A walk along the interface between a minibinder and a bacterial acetyltransferase

The starting design is a 70-residue minibinder that lays two helices against its target, a bacterial acetyltransferase.

Starting design: SKALEKVEKEREEALAQNNRTNKKQLEKAGGDFAAVLKVNQAKIQKHASIIETYFKKAAEVREEEKKKQQ

Target: MFREDLLKSDRIRITALKEEDIETITKWYEDTNFLRVFDFNPSAPKTVWKIREWLMEEVSNSNNYFFAIRKKDENKILGYVEIEKISWSNGVGGIAIGIGDSSEWGKGYGSEALFLVMDFAFRELNLHRLQLITISYNERAIKSYEKLGFKKEGIYREAVNRDGKRYDIYLYGILKREWEELNKIG

Modelled complex:
């Protein structure tokens, strides 16, 4: 019995990356709105070749789970979510997430996808801890992380230079027991 | 219970084997991106299958233990 979707909700499904997704992902890195929140180092243009190279590295790393986010009834990639750089001995994973089409922001898709992947990471991978970073002006993402139970653990002061202004990087983490308590999983 | 601990141990070994298989398949794929994507899809599909298999096994053990305690 083979499943195409690993995880799903009423509105979205989480799948493996497909070759046809690469062109769509590349176009996201041409969107200034997307780049402001997801590209911490925007010093060089993103070419199809660079995006392909990055995706190859992420997908070929056996300590990563790289997922495509799709609307329930659509094949076109909506975003990505990744559990990255998993330390199996420590039970720690990093989270990276992005909804590529900025016209789809504010509809809860990112939060829904993040919830599904957090549940997978804690329940199925039995990780102890998840962590992430975000730029201080990414207020919508920060609100979502805190609502999902992430706690702010630190600040890299003035770590980002964007449009002549300096911004902090915020460090967030959540422990399995905190996730279980919030969601009454046990 | 010892039966549930055995099921969980088997699940953990199945997941570990899937990771070892994934590593070997990635090595064979080399720099062929289409092959890497297929290997990644297989990893994810097998993981979903393992989850389903061992969820069912655990449910069967719990039902059997419930009968024995009646």

All structures and effects described here come from computation, and none has been measured at the bench.

The binder's second helix makes most of the contacts. It runs from the target's helical residues Ile22, Met56 and Val59, across Tyr65 and Phe67 on a strand, to Phe120 and Glu124 on another helix. The binder's first helix touches the target at Ser60, Ser62 and Glu124. Each step makes one mutation in the parent, meaning the best design so far, and is judged against it.

Step 1. I51N puts a small polar amide in place of Ile51, which sits in the binder's second helix and rests against target Glu124. The mutation is predicted to destabilize the complex and is dropped. The variant cannot be placed reliably on the target, so its contacts are unknown. Asparagine offers less packing surface than isoleucine and suits helices poorly, and either could contribute.

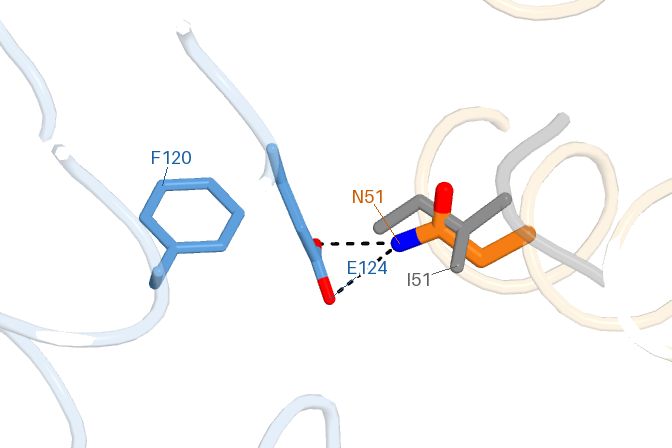
Binder mutation I51N, with the old side chain in gray, the new one in orange, and target Phe120 and Glu124 in blue. These views use one predicted model apiece and draw its polar contacts as dashes; the description keeps to bonds found in a majority of the models.

Step 2. Lys43, also in the second helix, hydrogen-bonds to the backbone of target Ser62 and Asn64 and lies against target Tyr65. K43F exchanges it for an aromatic ring. The prediction is a less stable complex, so lysine stays. No trustworthy pose emerges, but a phenylalanine side chain cannot donate hydrogen bonds, and losing the link to that target loop is a plausible cost.

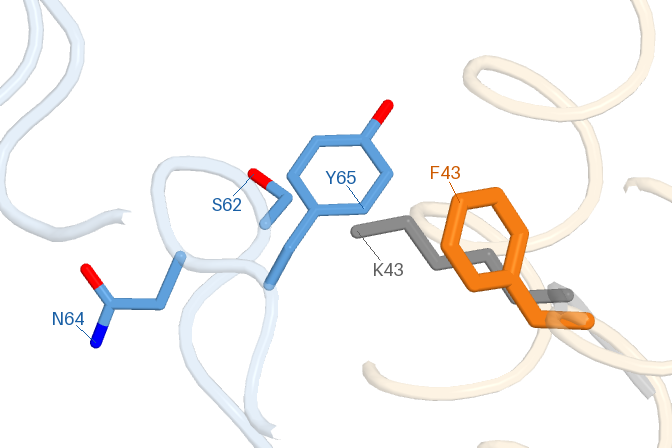
K43F on the binder, shown with target Ser62, Asn64 and Tyr65.

Step 3. F33Q replaces a ring near the start of the second helix that touches target Ile22, Arg52, Leu55 and Met56. Predicted stability is essentially unchanged, and the parent keeps Phe33. Of those partners, glutamine retains only Met56, which binder Leu37 now touches as well. That added packing may compensate, or the ring may contribute less than its many neighbours suggest.

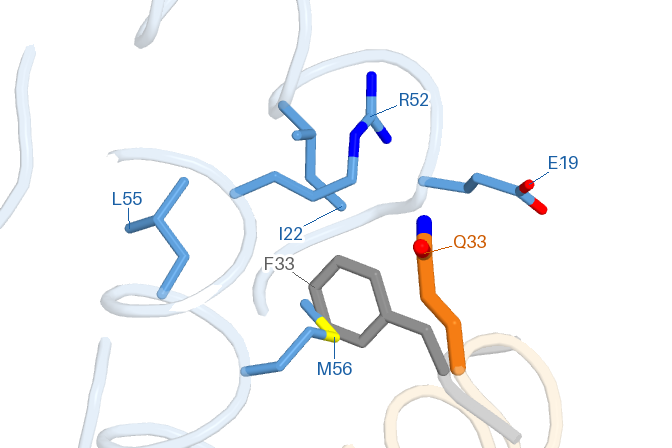
The F33Q site among target Glu19, Ile22, Arg52, Leu55 and Met56.

Step 4. One turn along, binder Val36 nestles against target Met56, Val59 and Ser60, and V36I lengthens it by one carbon. This is predicted to neither stabilize nor destabilize the complex appreciably, so valine remains. Isoleucine meets the same target residues, which suggests that the site has room for the extra carbon but gains little from it.

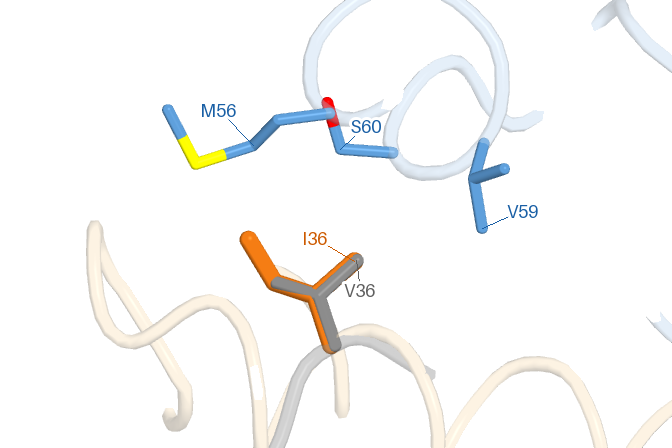
V36I beside target Met56, Val59 and Ser60.

Step 5. G31L adds a side chain in the loop between the binder's helices, where Gly31 only grazes target Met56. Leucine here is predicted to destabilize the complex and is not carried forward. There is no dependable model of its contacts. Glycine can adopt backbone angles that other residues find costly, so the mutation may strain the turn that positions the helices.

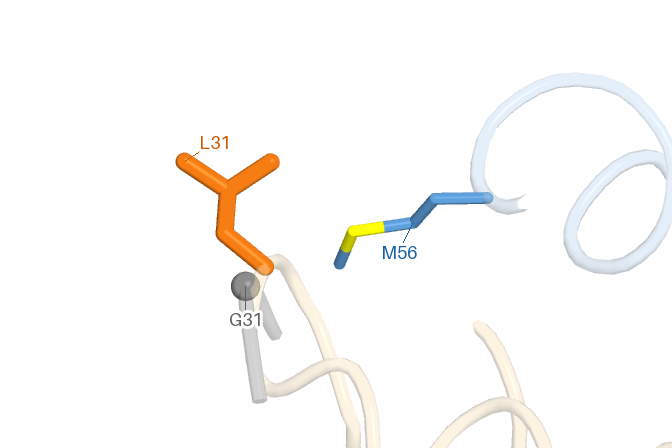
G31L in the binder's loop, with target Met56.

Step 6. Ala34, early in the second helix, hardly reaches target Glu19. A34H gives it a longer, polar side chain. The mutation is predicted to stabilize the complex, and this variant becomes the parent. His34 forms a hydrogen bond to Glu19. The gain probably comes from offering that carboxylate a donor, which alanine's methyl group cannot do.

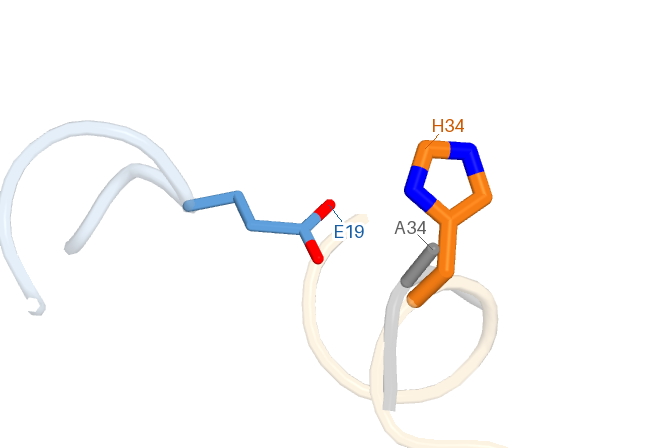
A34H and the target's Glu19.

Step 7. L26Y changes a first-helix leucine that leans on target Ser60 and Ser62. A destabilized complex is predicted, and Leu26 is retained. The pose is too uncertain for contacts to explain the result. One possibility is that the long, rigid tyrosine does not fit where this helix approaches the target.

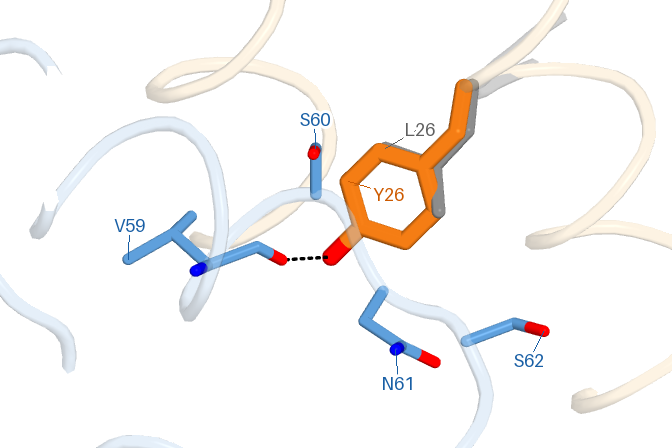
L26Y alongside target Val59, Ser60, Asn61 and Ser62.

Step 8. K43F is now made in the parent carrying His34, where Lys43 hydrogen-bonds to the backbone of target Asn64 and touches target Tyr65. It is again predicted to destabilize the complex and is set aside. Phe43 keeps the contact with Tyr65 but loses the hydrogen bond, and binder Arg11 loses one to the backbone of target Arg123. Packing against Tyr65 seems to be a poor substitute for what lysine's amino group provides.

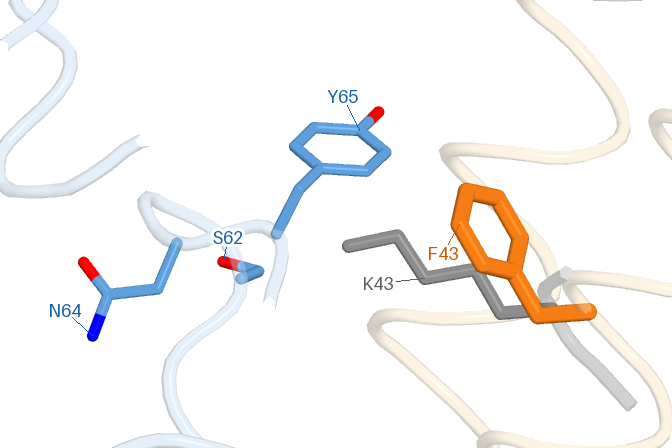
K43F in the His34 parent, with target Ser62, Asn64 and Tyr65.

Step 9. F33Y adds a hydroxyl to the binder ring that sits among target Ile22, Arg52, Leu55 and Met56. This addition is predicted to destabilize the complex, so the parent stands. Tyr33 picks up target Glu19 but leaves Leu55, and binder Ala48 loses contact with target Arg3. Glutamine also gives up Leu55 and is tolerated, so that loss alone is an unlikely cause. Accommodating a hydroxyl on a rigid ring may instead shift the helix unfavorably.

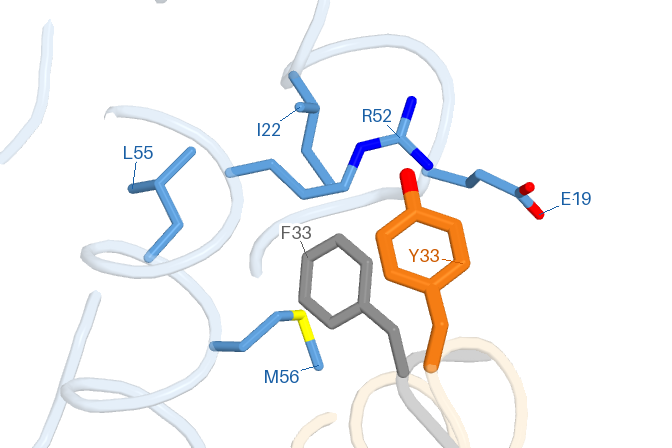
F33Y with target Glu19, Ile22, Arg52, Leu55 and Met56 around it.

Step 10. I51R places a long, positively charged side chain where binder Ile51 lies against target Glu124. The complex is predicted to be stabilized, and Arg51 joins His34 in the parent. Arginine forms a salt bridge with Glu124 and reaches target Leu6, touching it and hydrogen-bonding to its backbone. Binder His47 also gains a hydrogen bond to Glu124. In exchange, binder Arg11 loses its salt bridge to Glu124 and its bond to the backbone of target Arg123, while binder Ala48 parts from target Arg3. Charge and reach, which asparagine lacks, probably outweigh these losses.

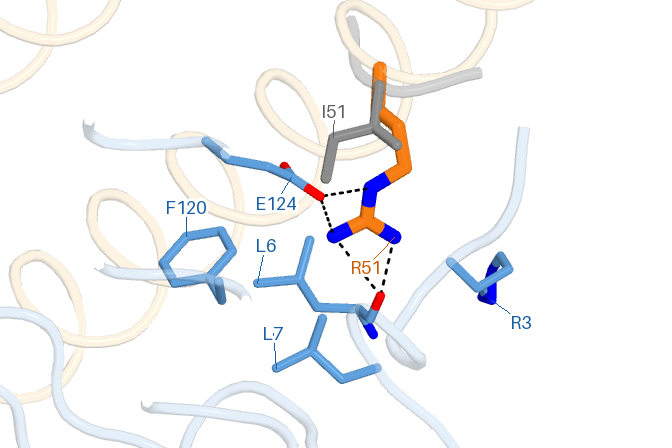
I51R near target Arg3, Leu6, Leu7, Phe120 and Glu124.

Step 11. In the first helix, Arg11 still touches target Glu124 and hydrogen-bonds to its backbone. R11N shortens the side chain and removes its charge. The change is predicted to destabilize the complex and is discarded. Asn11 makes no lasting contact with the target, and binder Lys43 loses its bond to the backbone of target Ser62. Arginine's length appears useful here even without its former salt bridge.

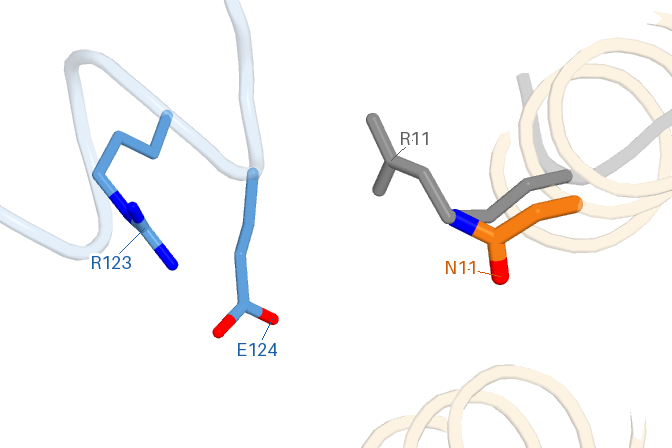
R11N shown with target Arg123 and Glu124.

Step 12. I44W brings a large double ring to the middle of the second helix, where Ile44 contacts target Leu6, Ala16 and Phe67. Tryptophan is predicted to destabilize the complex, leaving the parent unchanged. It keeps those partners and adds target Tyr65, but its neighbours rearrange. Binder Val36 and Gln41 lose target Ser60 and Ala16, respectively. At target Val59, binder Asn40 trades packing for a backbone hydrogen bond and binder Phe33 gains a contact. The bulk probably disturbs how the rest of the helix sits.

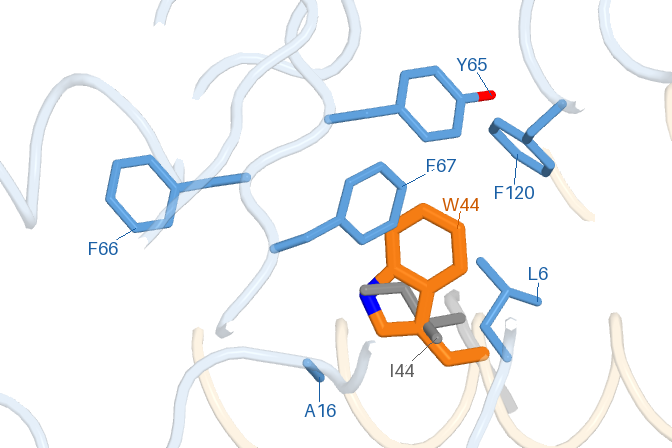
I44W amid target Leu6, Ala16, Tyr65, Phe66, Phe67 and Phe120.

Step 13. A turn further on, binder Ala48 just brushes target Leu6, and A48F enlarges it to an aromatic residue. The predicted effect is destabilizing, so alanine stays. Phe48 lies against target Arg3 and Leu6, and binder Arg51 gains packing with target Glu124. These added contacts do not explain the outcome, and they show why more contact should not be read as more predicted stability.

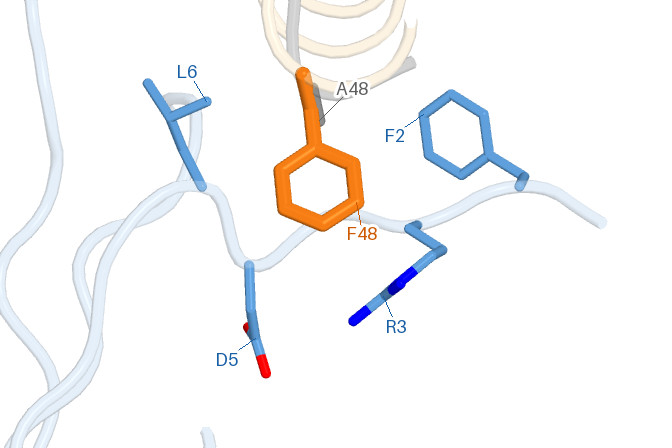
A48F next to target Phe2, Arg3, Asp5 and Leu6.

Step 14. I44L keeps the size of binder Ile44, which touches target Leu6, Ala16 and Phe67, but moves its branch point. The swap is predicted to stabilize the complex and is carried forward. Leu44 retains Ala16 and Phe67 while exchanging Leu6 for target Tyr65. Tryptophan reaches Tyr65 too, so the likely advantage is meeting these aromatic residues without excess bulk. Leucine's greater preference for helices may also help.

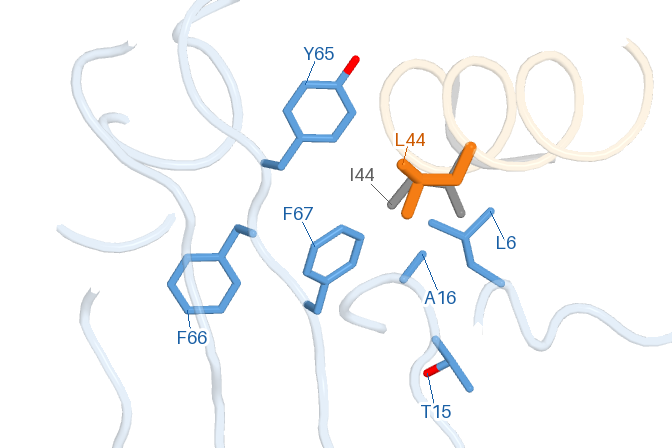
I44L with target Leu6, Thr15, Ala16, Tyr65, Phe66 and Phe67.

Step 15. R51D reverses the charge of binder Arg51, which lies along target Glu124, forms a salt bridge with it and hydrogen-bonds to the backbone of target Leu6. The mutation is predicted to destabilize the complex severely, and arginine is kept. Asp51 still touches Glu124, but it loses both polar interactions and brings two negative charges together. Binder Leu44, Gln45 and Phe55 gain contacts with target Leu6, Phe2 and Glu124, respectively, while binder Glu8, Asn19 and Leu26 lose theirs with target Asn126, Tyr65 and Ser62. Repulsion in place of attraction is the likely cause, and its effects seem to spread to the first helix.

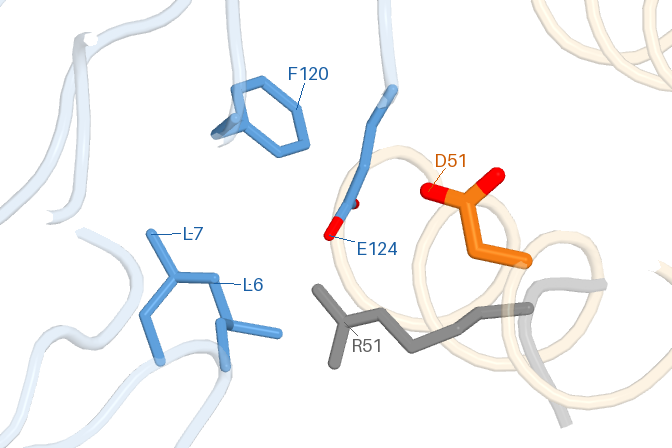
R51D near target Leu6, Leu7, Phe120 and Glu124.

The best design overall is the one from step 14, carrying A34H, I44L and I51R. Its interface is modelled with confidence, and its complex is predicted to be far more stable than that of the starting design.

Final design: SKALEKVEKEREEALAQNNRTNKKQLEKAGGDFHAVLKVNQAKLQKHASIRETYFKKAAEVREEEKKKQQ

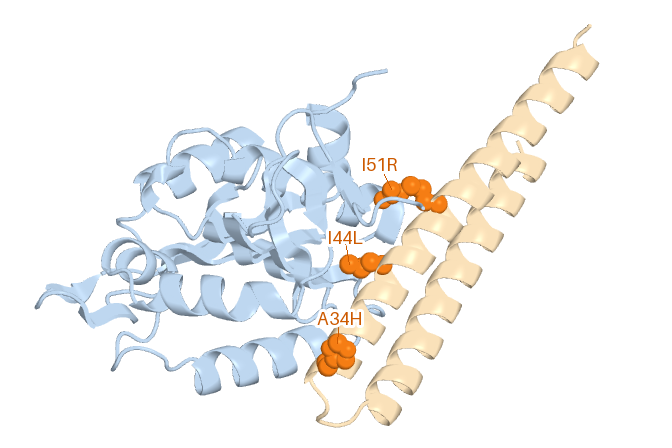
The whole final complex, with the target in pale blue, the binder in pale orange, and the side chains changed by A34H, I44L and I51R as orange spheres.

For this target, the predictions favor a binder helix with a moderately sized hydrophobic centre and polar contacts toward both ends. Leucine is the best residue tried at binder position 44, facing target Ala16, Tyr65 and Phe67. Position 34 benefits from a hydrogen-bond donor, histidine, for target Glu19. Position 51 favors a long, positive side chain for target Glu124, which binder His47 and Arg11 also engage. Binder Arg11 and Lys43 are worth keeping as long donors that reach the target's backbone, as are Leu26 at the interface and Gly31 in the loop. There is some latitude at position 36, which accepts valine or isoleucine, and at position 33, which accepts phenylalanine or glutamine.

The predictions argue most strongly against a negative charge at binder position 51. They also disfavor asparagine at 11 or 51, leucine at 31, tyrosine at 26 or 33, phenylalanine at 43 or 48, and tryptophan at 44. On this surface they reward side chains matched in reach, charge and shape over added aromatic bulk.